# Designing an antibody against a DUF2922 protein

The target is a DUF2922 domain-containing protein from Chloroflexota. The site spans strands and neighbouring loops, mixing charged side chains with aromatic and aliphatic ones.

Target sequence: MKQLIERAIHVRFDGRSEELTAMQLNLANTASDAQIKHAVASHFDLPQSYLDDHVVVHTSTAIIVRPEAIYG

The starting binder is an antibody Fv: VH: QVQLQQSGAELAKPGASVNLSCKASGYTSTSILIHWVKQRPGQGLEWIGYIHLYYGVTSYNQQFKDKATLTADKSSSTAYMQLSRLTYEDSSVYYCARANRDSDDYTYALDVWGTGTTVTVSS VL: DVLMTQIPLSLPVSLGDQASISCRSSQNLFYEYFGTTFEWYLQKPGQSPKLLIYKVSDRFSGVPDRFSGSGSGTDFTLKISRVEAEDLGVYYCFQGDHNPMTFGSGTKLEIK

Modelled complex:
């Protein structure tokens, strides 16, 4: 599994898709999911709670910040 | 079912400002984006931007950033667009349209549209 | 800005004909983890636009199955298998993957 600084960070909110790096978000390799979401919100000048309904998914090559699935 | 009610036609002079409204009703979702779209007479559609109805977070087409200001009043479920320093080229129909988050595919398609507000700028 | 080029600009047909409308984007419309934000809208005379197709190929609720969307990357197509009078109007493609979000210039579907 690549370290966090080596993985692209893919973000989806408001119908927008963005690709970022840990460098752009000032994230350390040890950043938690909460720290990742906080950095993403700050990067886009969003309220801290805006991404509360979002999850962070880790793969071997990528980090994905996306809305949590809604099951009816 | 969701409906978007837009304010009535506007007649304004060059240099003035107008404030358009878009009231959302009949919805149960907590995450609603209101998009604004311009259509000049006999022409196509131009995307202006969106606003989150409850958070007030905005995204703008840079072309419109100095022309249009989007605000929202969450207590009345109403989005507003102010058009400033009006010129003849601002004469258009302005639509609001809703994007709502779909649980299965993160879709934010414009699935509900208002009937449009005609703005006429004349001396 | 992503330019959305529609071909043709005007499409005269007879009722019952098949119709095909092409839309080409100036940039690739694909995100590996999120797919493609590409839609088709129909604006009938004197009406607001209405959503027909989203996610390239998904029909919106109530849209007849004679409408189909396809494509990927930069090339997208809307097909109408048997044109009916209610299908006449201006068709717009739309991308929401890149800011600003952009519409195509429109294709007017009209009777010969």

All structures and binding effects here come from computation, not experiment. Binder residues are marked HC (heavy chain) or LC (light chain), and unmarked residues belong to the target. Numbering is sequential along each chain.

At the outset, CDR-L1 lies on the strand residues H10, V11, R12, S17 and I64. CDR-H2 meets D14, R16, L46, P47 and Y50, while CDR-H3 reaches from R12 and G15 across to D53, P67 and I70. Each variant makes one swap in the running best, initially the starting design.

## HC S103E

HC S103, in CDR-H3, only grazes I70. With glutamate here, how does the binder compare with the running best?

It is predicted to bind comparably, so the serine stays. The glutamate packs on Y71 and forms a backbone-to-backbone hydrogen bond with I70. These contacts lie at the target's tail, which may be too mobile to reward them.

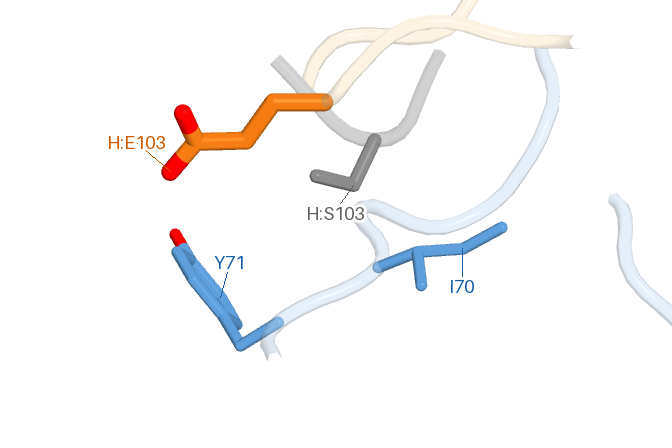
HC S103E beside target I70 and Y71, with the old side chain gray, the new one orange and target residues blue. Dashes in these pictures mark polar contacts in a single prediction; some don't hold up in repeat predictions, and the text doesn't count them.

## HC Y108F

HC Y108, also in CDR-H3, rests on D14 and G15. How is binding affected by a swap to phenylalanine, which removes the hydroxyl?

Hardly at all, in the prediction. The ring keeps its contact with G15, though not with D14, suggesting that the hydroxyl contributes little.

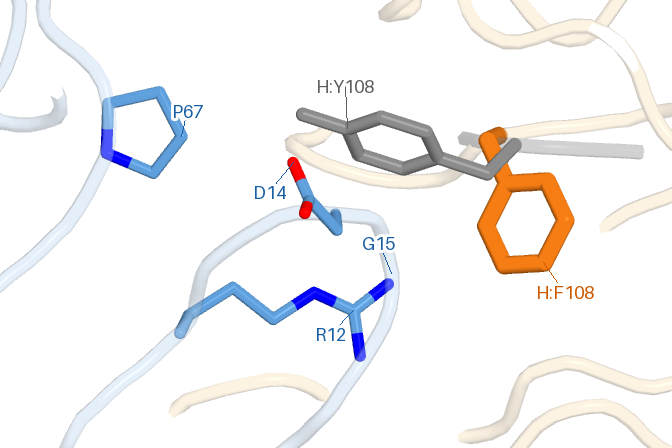
HC Y108F with target R12, D14, G15 and P67.

## LC Y33I

In CDR-L1, LC Y33 packs against H10, A62 and I64. Where does an isoleucine variant land relative to the running best?

Below it in predicted binding, and the tyrosine stays. Isoleucine touches H10 and I64 but no longer A62. LC Y31 trades its hydrogen bond to S17 for bonds to H10 and the E18 backbone, and LC D97 gains a salt bridge with R12, yet these do not compensate. A short, branched side chain probably covers this patch less well than a broad ring.

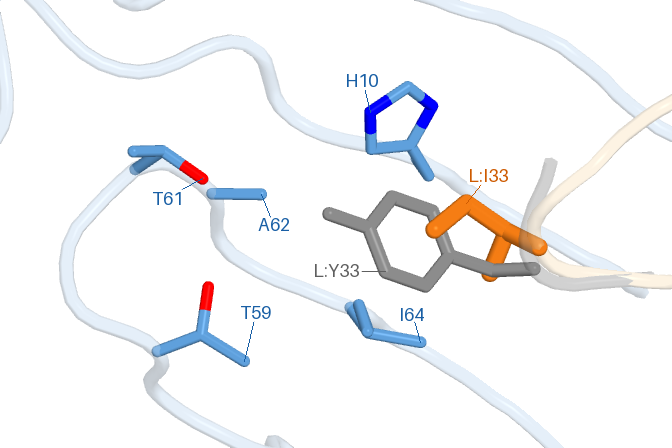
LC Y33I with target H10, T59, T61, A62 and I64.

## LC F34L

Next door, LC F34 lies across H10, V11, R12 and I64. Should a swap to leucine be considered a gain of binding?

No, it is computed to be neutral. Leucine gives up I64, keeps the rest and hydrogen-bonds to R12 through its backbone. LC G35 also bonds to R12, LC Y33 to T61 and LC T37 to the G15 backbone, while LC Y31 loses its bond to S17. New polar contacts may offset the reduced packing.

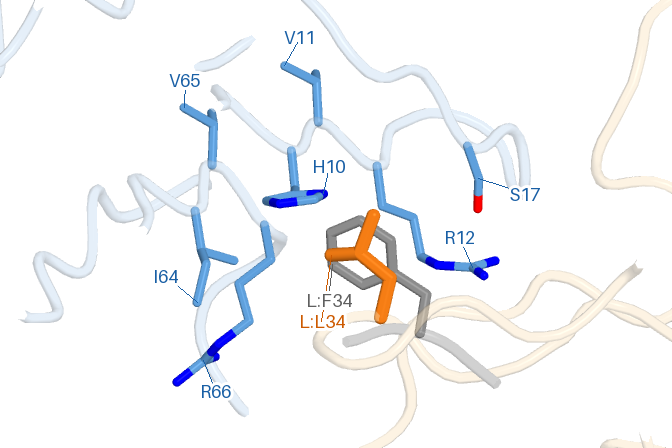
LC F34L with target H10, V11, R12, S17, I64, V65 and R66.

## HC Y108L

This swap removes the aromatic ring that HC Y108 lays on D14 and G15. How does the leucine variant compare?

Its predicted binding is similar. Leucine packs on the same residues, although HC R101 loses its hydrogen bond to the E68 backbone. Covering this turn apparently does not require a ring.

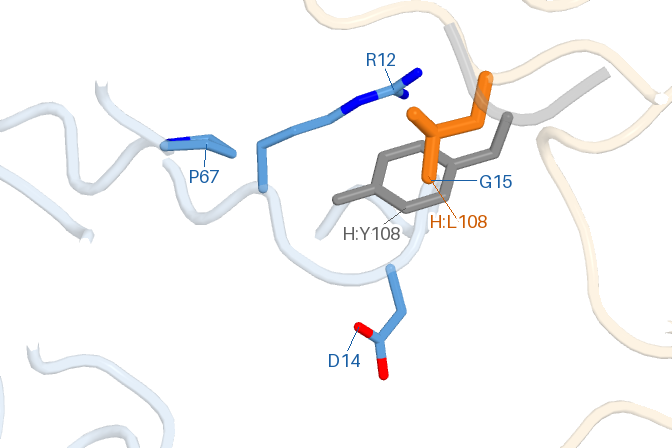
HC Y108L with target R12, D14, G15 and P67.

## LC N99L

LC N99, in CDR-L3, has no lasting contact with the target. What does leucine here do to binding?

It improves it in the model, and this variant becomes the running best. The leucine packs on R16, and HC Y50 gains a hydrogen bond to that same arginine. Although arginine's tip is charged, its stem is hydrocarbon. Leucine plausibly shelters that stem and steadies the tip for its partner.

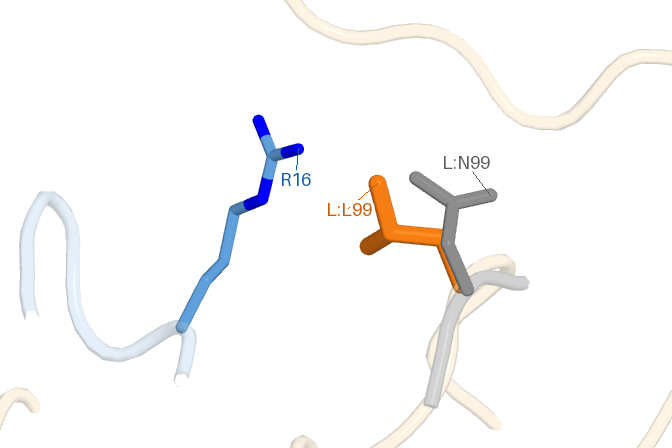
LC N99L beside target R16.

## LC D97E

LC D97, in the same loop, only brushes R12 and S17. Glutamate carries the same charge one carbon farther out. Where does this variant land?

On par in predicted binding, so the running best still carries LC N99L alone. Glutamate forms a salt bridge with R12, packs on S17 and hydrogen-bonds to its side chain and backbone. LC Y31 meanwhile loses its bond to that backbone, so the swap may partly exchange one partner for another.

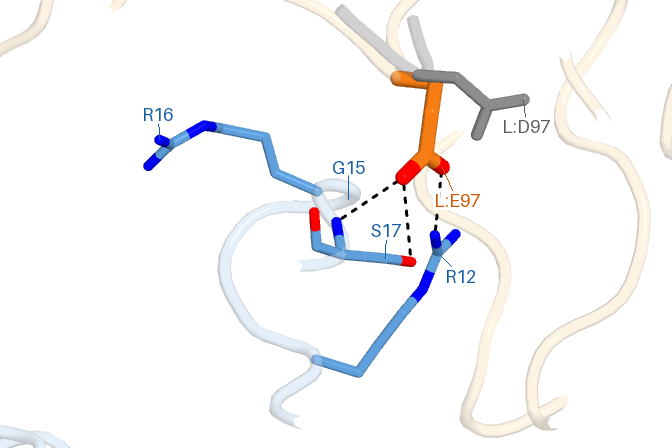
LC D97E with target R12, G15, R16 and S17.

## LC Y31L

LC Y31, in CDR-L1, packs on S17 and hydrogen-bonds to its backbone. Does a swap to leucine count as a gain?

No, computed binding stays about level. Leucine only skims R12 and S17, and HC Y50 loses both its packing and its hydrogen bond with R16. The contacts do not explain why these losses cost so little, but they caution against crediting that R16 bond for the earlier gain.

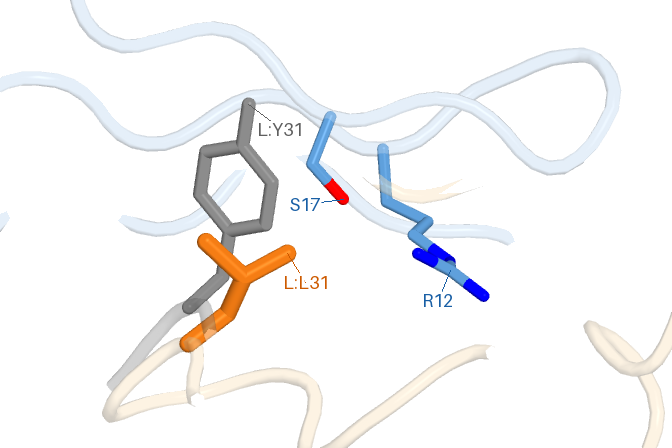
LC Y31L with target R12 and S17.

## LC Y33W

Return to LC Y33, on H10, A62 and I64. How does the binder compare when it has the larger tryptophan here?

It is expected to bind about as well, and the tyrosine remains. Tryptophan keeps those contacts, reaches T59 and hydrogen-bonds to H10. Elsewhere, HC Y55 bonds to S49 and LC D97 pairs with R12. Set beside isoleucine, this suggests that the patch favors an aromatic face, with no reward for extra size.

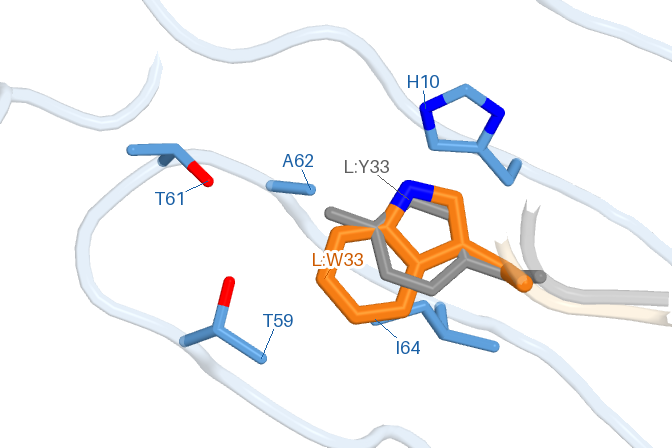
LC Y33W with target H10, T59, T61, A62 and I64.

## LC G96N

LC G96, in CDR-L3, makes only glancing contact with G15. How does giving it an asparagine side chain affect binding?

Very little, by the prediction. Asparagine merely brushes G15 and R16. LC D97 engages R12 and S17, and HC Y55 bonds to S49, but LC T37 loses its hydrogen bond to R12. The polar contacts seem to reshuffle without net benefit.

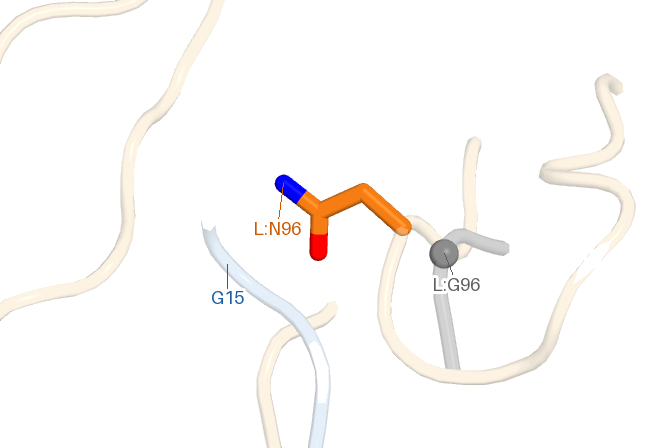
LC G96N beside target G15.

## HC R101D

HC R101, in CDR-H3, forms a salt bridge with D53, packs on P67 and I70, and hydrogen-bonds to the E68 backbone. Where does reversing its charge with aspartate leave the design?

Level with the running best in the model, even though aspartate holds no stable contact with the target. Perhaps the arginine's interactions only just repay the cost of shedding water and immobilizing a long side chain.

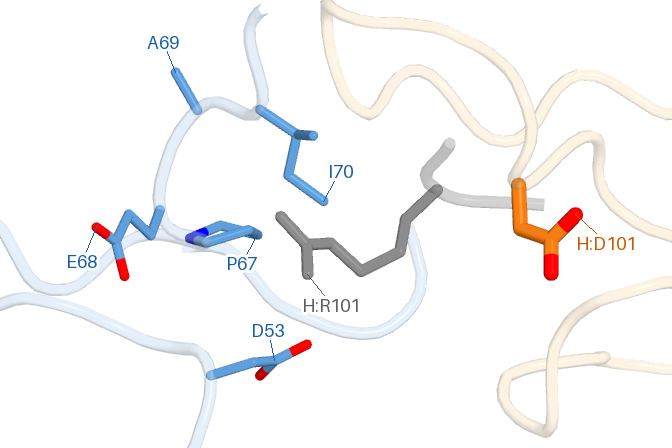
HC R101D with target D53, P67, E68, A69 and I70.

## HC Y108H

Histidine offers a smaller, more polar ring where HC Y108 covers D14 and G15. Is this a gain-of-binding variant?

No, the predicted effect is neutral. Histidine keeps the packing and adds a hydrogen bond to the G15 backbone, while HC R101 slips off P67. Tyrosine, phenylalanine, leucine and histidine all fare alike, so this position appears undemanding.

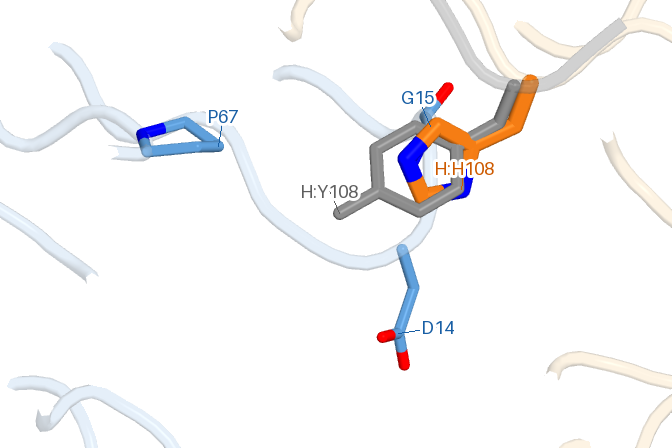
HC Y108H with target D14, G15 and P67.

## HC H52F

HC H52, in CDR-H2, packs on the target's Y50. With phenylalanine in its place, how does the binder compare?

It is predicted to bind far worse, so the histidine stays. Phenylalanine still packs on target Y50, and HC Y55 gains contact with S49. However, HC Y50 loses its bond to R16, and HC R101 lets go of P67 and E68.

Other variants lose those contacts harmlessly, so they do not account for so large a drop. Histidine's compact size or polar nitrogens may help seat the loop, but that is an inference.

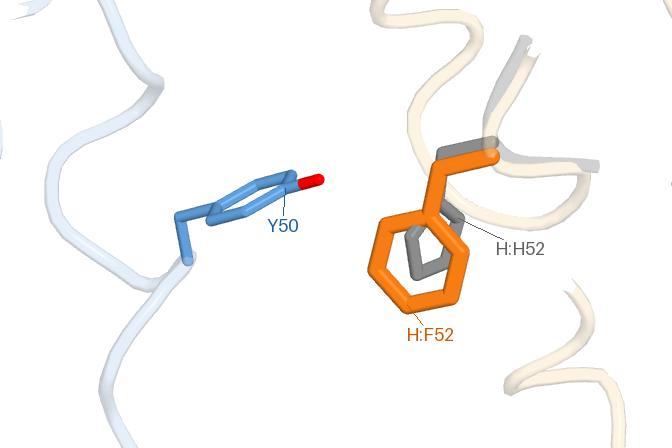
HC H52F beside target Y50.

## HC D104N

HC D104, in CDR-H3, just grazes I70. What happens to binding when asparagine removes its charge?

Essentially nothing, as computed. Asparagine makes only fleeting contact with A69, I70 and Y71. As at HC S103, the target's tail seems to offer little purchase.

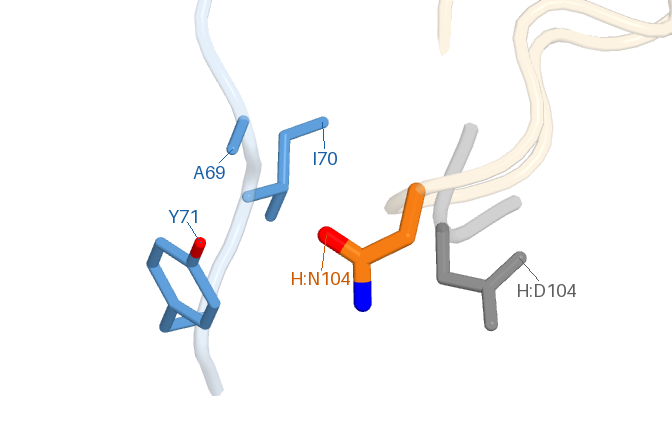
HC D104N with target A69, I70 and Y71.

## HC R101M

Methionine keeps much of the length of HC R101, which touches D53, P67, E68 and I70, but has no charge. Where does this variant land?

On par with the running best in the prediction. Methionine finds no lasting contact, and HC D104 now packs on I70. Together with the aspartate result, this suggests that the salt bridge to D53 is dispensable.

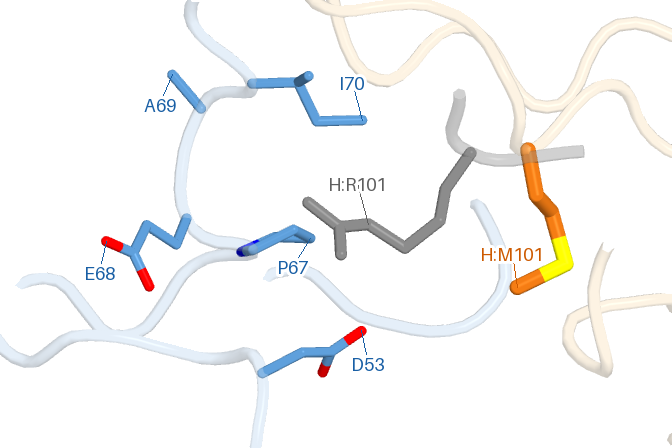
HC R101M with target D53, P67, E68, A69 and I70.

## LC G35D

LC G35, in CDR-L1, has no persistent contact with the target. Should a swap to aspartate be considered a gain?

Yes, it gains predicted binding and joins LC N99L in the new running best. The new residue hydrogen-bonds to R12 through its backbone. LC D97 forms a salt bridge with R12, LC T37 shifts its bond from R12 to the G15 backbone, and HC Y55 packs on S49. LC Y31 loses its bond to S17.

Similar contacts appear in variants that gain nothing, so none alone explains the result. Replacing a flexible glycine may steady the loop, and the added negative charge may suit the nearby arginine.

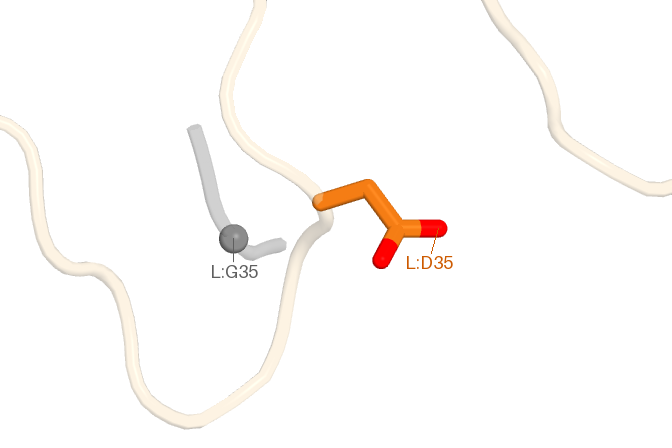
Close-up of LC G35D, with no target residue near enough to be drawn.

## LC D97E revisited

In the running best, LC D97 now forms a salt bridge with R12, packs on S17 and hydrogen-bonds to it through both backbone and side chain. How does glutamate compare in this setting?

Its modelled binding is comparable, and the aspartate is kept. Glutamate preserves the salt bridge and hydrogen bonds, adding a bond to the S17 backbone but losing the packing. With aspartate already in reach of R12, extra length seems to offer nothing.

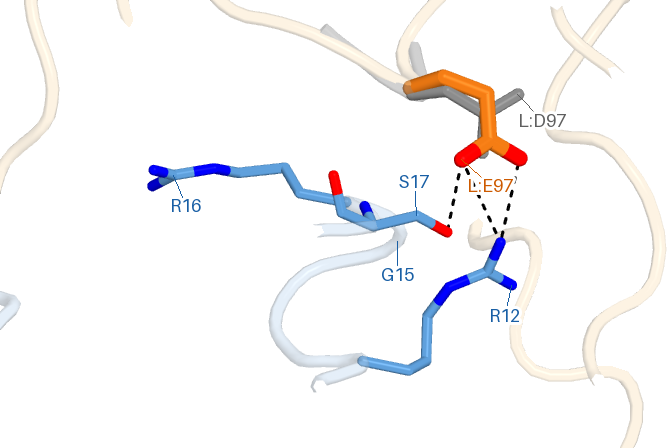
LC D97E with target R12, G15, R16 and S17.

## What this target wants

The best design overall carries LC N99L and LC G35D. It is predicted to bind far better than the start, with a confidently modelled interface.

Its sequence is: VH: QVQLQQSGAELAKPGASVNLSCKASGYTSTSILIHWVKQRPGQGLEWIGYIHLYYGVTSYNQQFKDKATLTADKSSSTAYMQLSRLTYEDSSVYYCARANRDSDDYTYALDVWGTGTTVTVSS VL: DVLMTQIPLSLPVSLGDQASISCRSSQNLFYEYFDTTFEWYLQKPGQSPKLLIYKVSDRFSGVPDRFSGSGSGTDFTLKISRVEAEDLGVYYCFQGDHLPMTFGSGTKLEIK

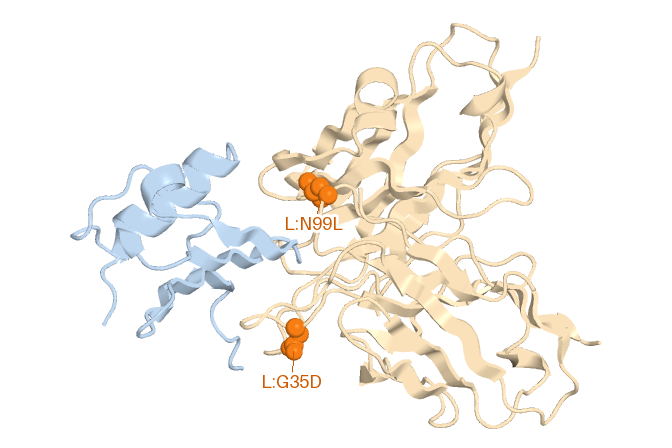
The whole final complex, with the target pale blue, the binder pale orange and the side chains that differ from the start as orange spheres.

The predictions favor building around the target's R12 and R16. Leucine at LC 99 gives R16 a nonpolar neighbour, alongside LC M101 and HC Y50. Near R12, they favor aspartate over glycine at LC 35, with either acidic residue serving at LC 97.

The H10, A62 and I64 patch appears to want an aromatic side chain at LC 33, while LC 34 accepts phenylalanine or leucine. Against target Y50, the predictions strongly favor histidine over phenylalanine at HC 52. HC L33, HC Y50, HC Y55, HC V57 and HC Y106 also line the interface, but their preferences are untested.

The swaps to avoid are isoleucine at LC 33 and, above all, phenylalanine at HC 52. Changes at HC 101, 103, 104 and 108 make little predicted difference, and an extra hydrogen bond or salt bridge is not by itself a reason to expect tighter binding.